Client: What is the target, and where does the binder sit?

Consultant: It is a GRAM domain-containing protein from Bacillota, possibly just one domain of it. The site spans several strands, nearby loops and the edge of a helix. All structures and binding effects here are computed, and none is measured.

Client: The target sequence is MKSFVCSLCHNGILGGGLYLDSQSLTYKANKLTVDKKYRNLVLPMQEIKEISWKWVVFPIATVNMKNGELYKFVIFNKSRFAKWFQEYSR

My starting design, a 70-residue helical minibinder, is NEEEKREHFEDMMSAAKKAVRRFRRITGDPEKLRALKRAIFRIFLDNEDEIGMSEATIAEAFAKRILRLN

Predicted starting complex, target first:
């Protein structure tokens, strides 16, 4: 399991942790005031279609799910995240 | 753990330095650059738990490592 500092882009920027292993990509919000759905967001690796990147101020990852859902994260170390995402995607 | 939190802090700091340097190349407006630095500081505060640092400690690191960038 690899961990990354991140922020979820959902009605603002919600600081949290991003945890990656072979089974899932999991976001955990720092604050309990975050809406229940987004406090502990588990994205199964099998259900992720692709991740695309955009640079605004920080690297923004858009996680595109097979069911069409989109989740946007600020990931502060893009290269380290992309490395481990590729490793765990195999 | 403390090693992981330090890694997270350095990830954020590296990204912040890149953001400031890139933004300066796009605009020469010092007011916009100062606004960017303030917004980045806010983002660090939003992640205190993940980097294991208080506001005062973040402010000190920011002054030393970010506010020195022209």
């Amino acid at each position: 399991m690899k961990s990354f500092v991140c922020s979820l882009c959902h009605n603002g920027i919600l600081g949290g942790g991003l945890y990656l292993d072979s089974q899932s990509l999991t976001y955990k919000a720092n604050k309990l005031t975050v809406d229940k759905k987004y406090r502990n967001l588990v994205l199964p690796m099998q259900e992720i279609k692709e991740i695309s990147w955009k640079w605004v101020v920080f690297p923004i990852a858009t996680v595109n799910m097979k069911n069409g859902e989109l989740y946007k994260f600020v990931i502060f170390n893009k290269s380290r995240f992309a490395k481990w995402f590729q490793e765990y995607s195999r | 753990n403390e090693e992981e939190k330090r890694e997270h802090f350095e990830d954020m700091m590296s990204a912040a330095k890149k953001a400031v340097r890139r933004f300066r190349r796009i605009t020469g407006d010092p007011e916009k650059l100062r606004a960017l630095k303030r917004a980045i500081f806010r983002i660090f505060l939003d992640n205190e738990d993940e980097i294991g640092m208080s506001e005062a400690t973040i402010a000190e690191a920011f002054a030393k490592r970010i506010l020195r960038l022209n």

How does the mutant A19K fare?

Consultant: It is predicted to diminish binding greatly. In the starting design, our current lead, A19 on the first helix rests against the target's V57. With lysine, no reliable bound arrangement emerges, probably because a long, charged side chain fits this tight, nonpolar spot poorly.

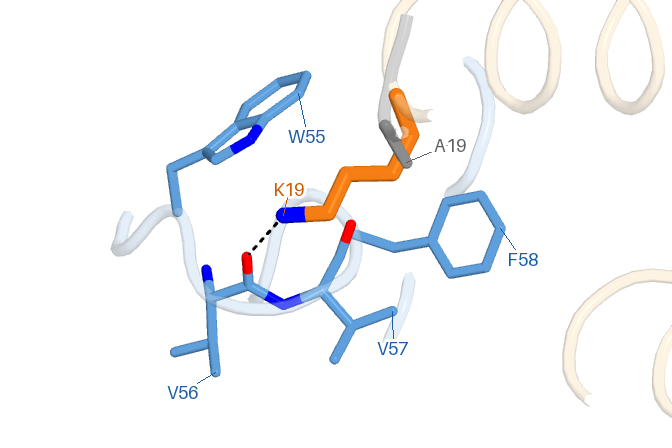
A19K near the target's W55, V57 and F58, with the old side chain gray, the new one orange and target residues blue. Here and below, any dashes link polar atoms that lie close in one sampled model; the text counts only contacts that most of the models share.

Client: What about L36K?

Consultant: Predicted binding diminishes sharply. L36, on the second helix, also meets the target's V57, and the mutant has no dependable pose. Lysine likely trades a hydrophobic contact for a charge that is costly to bury.

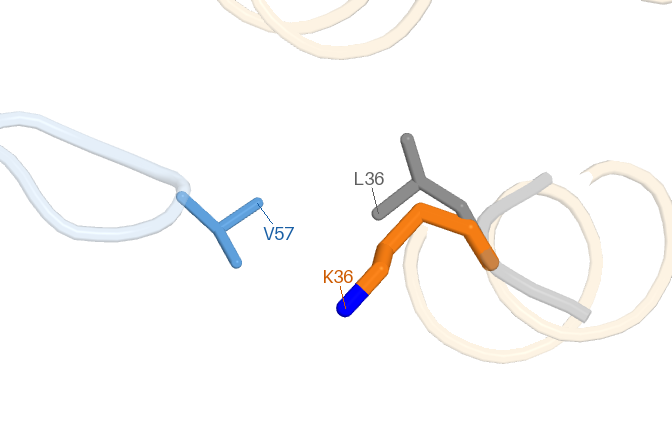
L36K beside the target's V57.

Client: And E4K, D11Y and N47L together?

Consultant: The set is predicted to diminish binding severely. In the current lead, E4 hydrogen-bonds to the target's S3, D11 hydrogen-bonds to N77 and forms a salt bridge with R80, and N47 bonds to the G16 backbone. The mutant's placement is uncertain. Losing those polar groups could explain it, but no single substitution can be blamed.

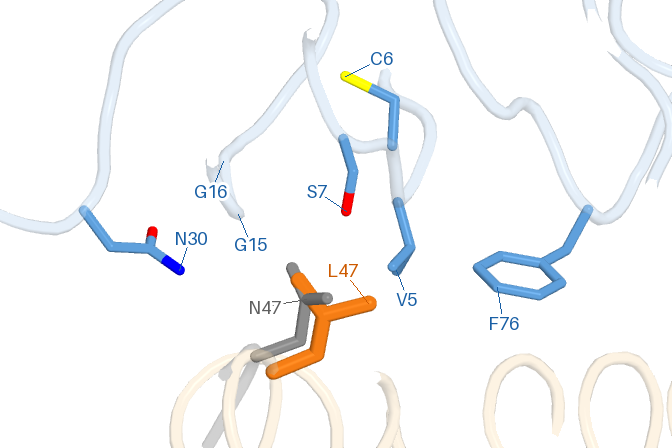
N47L among the target's V5, C6, S7 and G16.

Client: What does E50D do?

Consultant: It is expected to diminish binding. E50, on the second helix, lies across the target's V5, G16 and G17. Aspartate gives up those contacts and hydrogen-bonds to N30 instead. It keeps the charge, so the shorter reach is the likely problem.

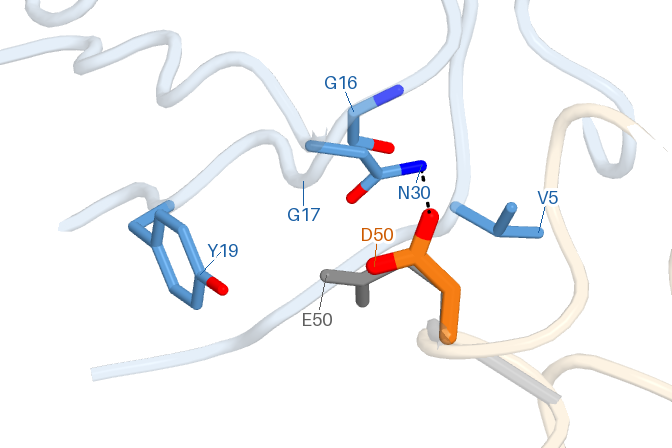
E50D with the target's V5, G16, G17 and N30.

Client: How about D11H, M12D and R22Q?

Consultant: Together they are predicted to diminish binding greatly, leaving no trustworthy pose. Besides altering D11, they replace M12, which nestles against the target's V5 and F76, and R22, which leans on W55. A carboxylate in methionine's greasy niche looks unfavorable, though these first-helix substitutions cannot be judged separately.

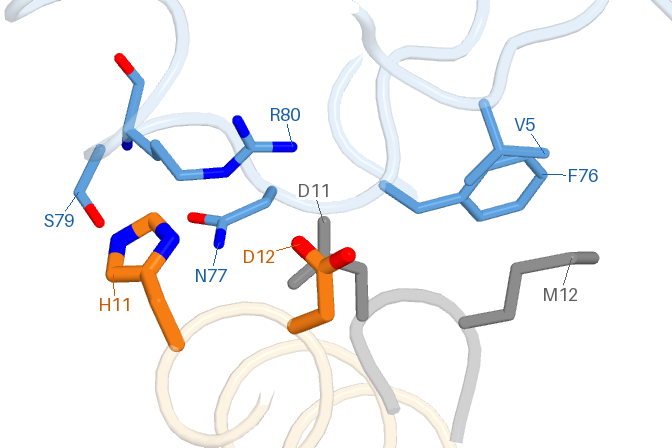
M12D and D11H, overlaid on the earlier design's pose, with the target's V5, F76, N77 and R80.

Client: What happens with A16Y?

Consultant: Modelled binding diminishes steeply. A16, on the first helix, only grazes the target's F58, and the tyrosine mutant finds no convincing placement. A light contact need not mean there is room for a ring.

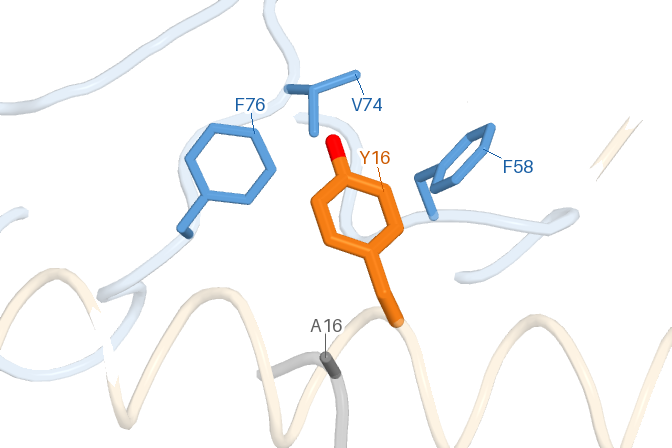
A16Y near the target's F58, V74 and F76.

Client: And A19F?

Consultant: This is predicted to diminish binding greatly. Alanine's contact with the target's V57 gives way to an unresolved pose. Since both a charged and a hydrophobic replacement fare badly here, size is the likelier limit.

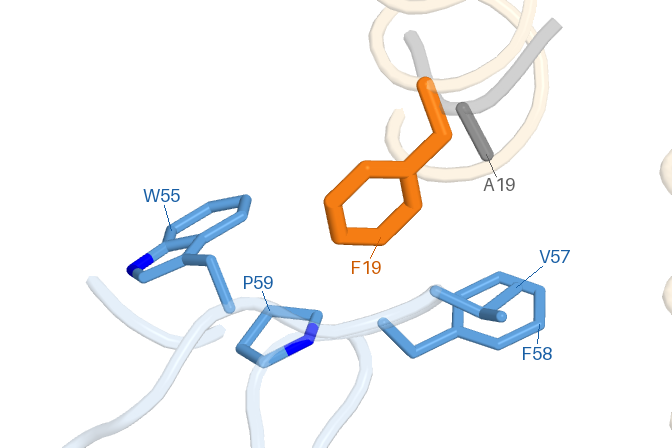
A19F beside the target's W55, V57 and F58.

Client: What about E50Y?

Consultant: The prediction is diminished binding. Tyrosine keeps contact with the target's V5 and G17 and adds F4, but loses G16, while the binder's A19 picks up F58. Taken with E50D, this suggests that glutamate's combination of length and charge suits the spot.

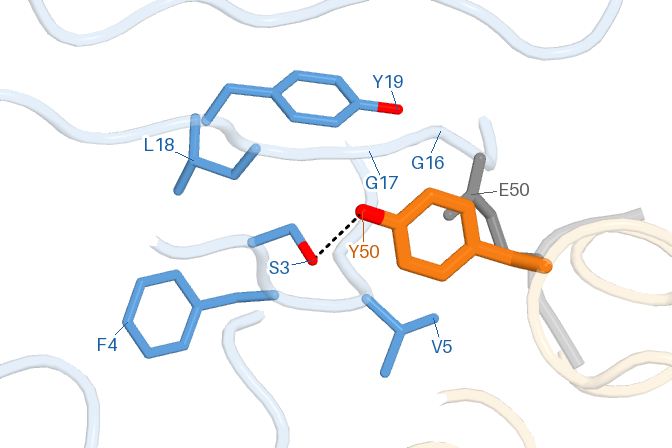
E50Y with the target's F4, V5, G16 and G17.

Client: How do D11G, D46V and N47R fare together?

Consultant: They are predicted to diminish binding heavily. D11 and N47 lose their hydrogen-bonding side chains, and D46, whose backbone bonds to the target's N30, becomes valine. No credible complex results. Glycine and valine also favor helices rather poorly, but the individual effects are unknown.

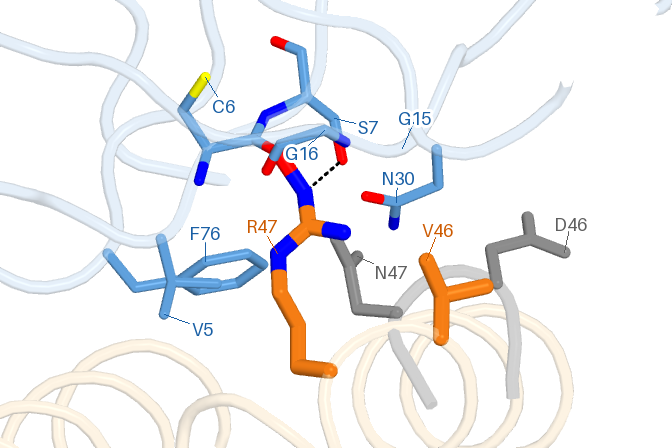
N47R and D46V near the target's V5, G16 and N30.

Client: What does A61R do?

Consultant: It is predicted to boost binding, and becomes the current lead. Position 61, on the third helix, has no consistent target contact as either residue. Elsewhere, E50 gains hydrogen bonds to the target's N30 and G17 backbone. Any effect is presumably indirect, and the contacts do not reveal how it arises.

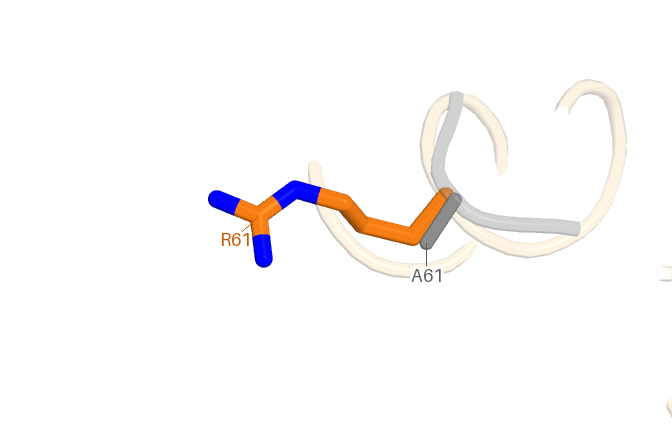
A61R, with no target residue close enough to draw.

Client: And H8N?

Consultant: Predicted binding diminishes greatly. In the current lead, H8 on the first helix touches the target's F4 and V5, whereas asparagine reaches only V5. The binder's E7 also loses its salt bridge to R80, and E50 loses G17. The smaller side chain may seat the helix less well in this design.

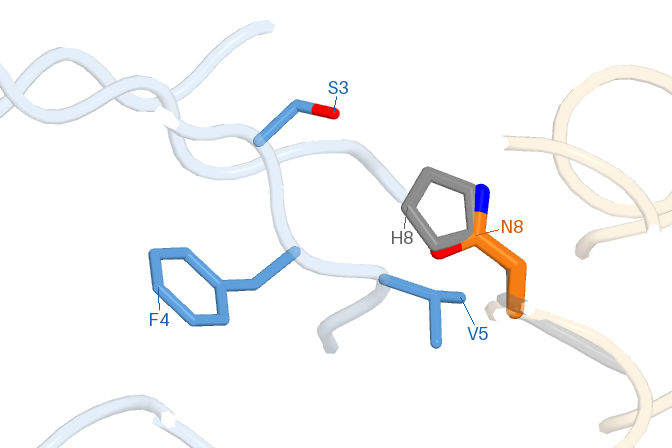
H8N beside the target's S3, F4 and V5.

Client: What about D46A?

Consultant: This substitution is expected to boost binding, and joins A61R in the current lead. The hydrogen bond to the target's N30 survives because it uses the binder's backbone, and D49 and E50 now nestle against N30. Alanine may help by favoring the helix and removing a charge from an acidic stretch. The E7 salt bridge and E50's contacts with G17 vanish here too, so those losses alone probably do not explain H8N.

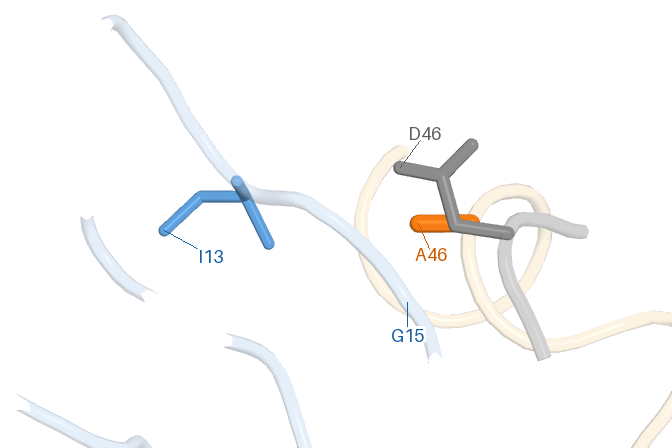
D46A near the target's I13 and G15.

Client: How about E4R, H8N and D49S?

Consultant: The trio is predicted to boost binding, and is carried into the current lead. Position 4 loses its hydrogen bond to the target's S3 and puts a positive charge near R80, normally a drawback. N8 again touches V5 without F4, and S49 only brushes N30. Meanwhile, N47 gains a hydrogen bond to the C6 backbone. That may help, but the contacts do not fully explain the gain, and no one substitution earns the credit. H8N's effect appears to depend on the surrounding sequence.

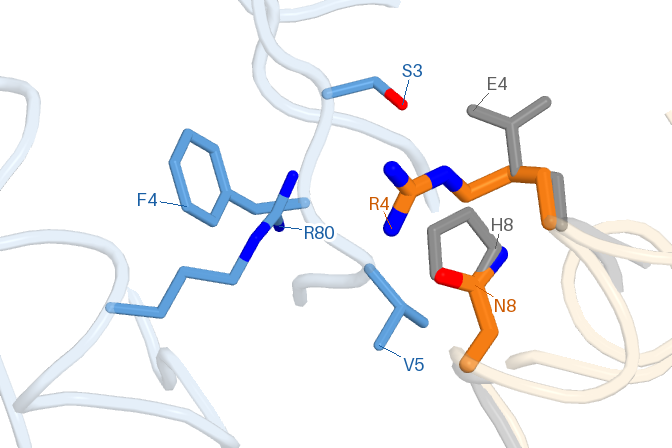
H8N and E4R with the target's S3, F4, V5 and R80.

Client: What happens with D11L?

Consultant: It is predicted to diminish binding drastically. In the current lead, D11 touches and hydrogen-bonds to the target's N77. Leucine is similarly branched but cannot make that bond, and the pose becomes unreliable. Every mutant replacing D11 fares badly, and this one isolates the position, suggesting that its carboxylate matters.

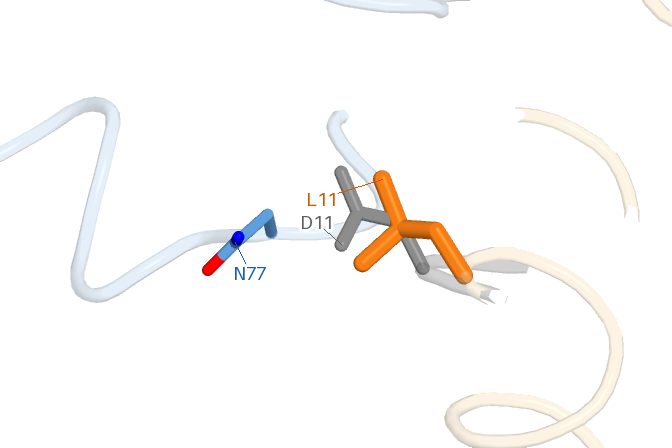
D11L beside the target's N77.

Client: And R25A?

Consultant: Predicted binding is essentially unchanged, and the current lead keeps R25. Neither arginine nor alanine at this first-helix position makes lasting contact with the target, which fits the neutral result.

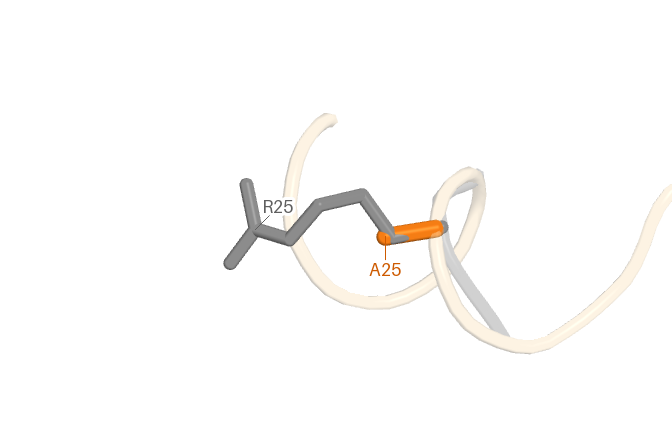
R25A, with no target residue near enough to show.

Client: What does N47D do?

Consultant: Computed binding diminishes greatly. In the current lead, N47 sits against the target's V5 and hydrogen-bonds to S7 and the backbones of C6 and G16. The mutant has no well-defined pose. Aspartate is nearly the same shape, but it cannot donate a side-chain hydrogen bond and adds a charge. The amide therefore seems important, consistent with the earlier mutants containing N47L and N47R.

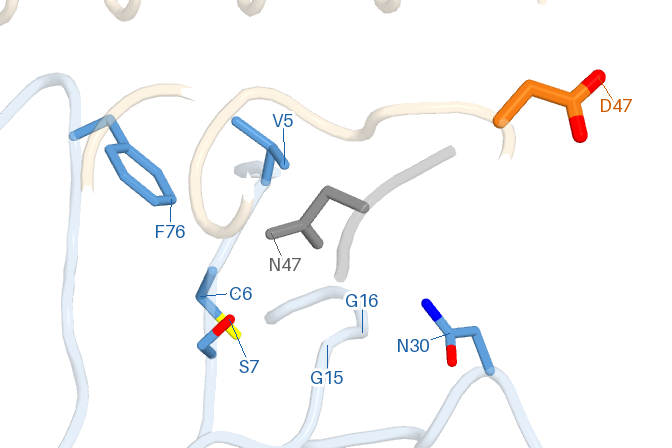
N47D, overlaid on the earlier design's pose, with the target's V5, C6, S7 and G16.

Client: Which design is best overall?

Consultant: The one carrying E4R, H8N, D46A, D49S and A61R. It is predicted to bind far better than the starting design, with a confidently modelled interface.

Its sequence is NEERKRENFEDMMSAAKKAVRRFRRITGDPEKLRALKRAIFRIFLANESEIGMSEATIAERFAKRILRLN

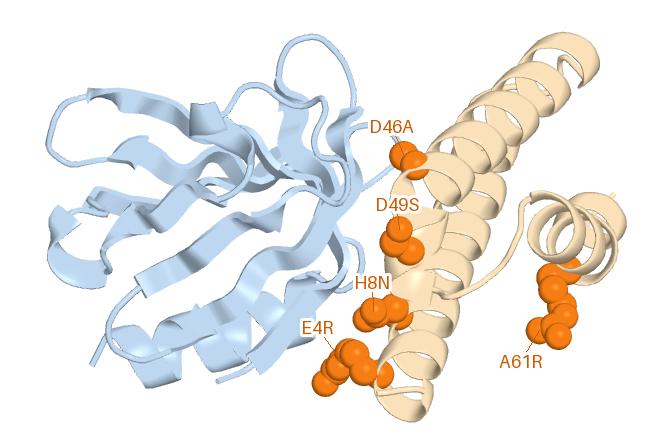
The whole final complex, with the target pale blue, the binder pale orange and side chains that differ from the start as orange spheres.

Client: So what does this target want from a binder?

Consultant: The predictions favor a close nonpolar fit flanked by specific polar contacts. The binder's M12, A15, I40 and I43 cover the patch formed by the target's V5, F58 and F76, and R22 lies along W55, though none of these binder positions is varied alone. Small side chains are favored at binder positions 16 and 19, facing F58 and V57, and a hydrophobic one such as leucine at 36, also facing V57.

Among the binder's polar positions, they favor aspartate at 11 for the target's N77, asparagine at 47 for C6, S7 and G16, and glutamate at 50 to span V5, G16 and N30. Alanine suits position 46, where the backbone does the bonding. Arginine at 61 helps without a steady contact, while the substitutions at 4, 8 and 49 are supported only as a set.

The predictions argue against bulk at 16 or 19, lysine facing the target's V57, a shorter or aromatic residue at 50, and replacing D11 or N47, even with side chains of similar shape.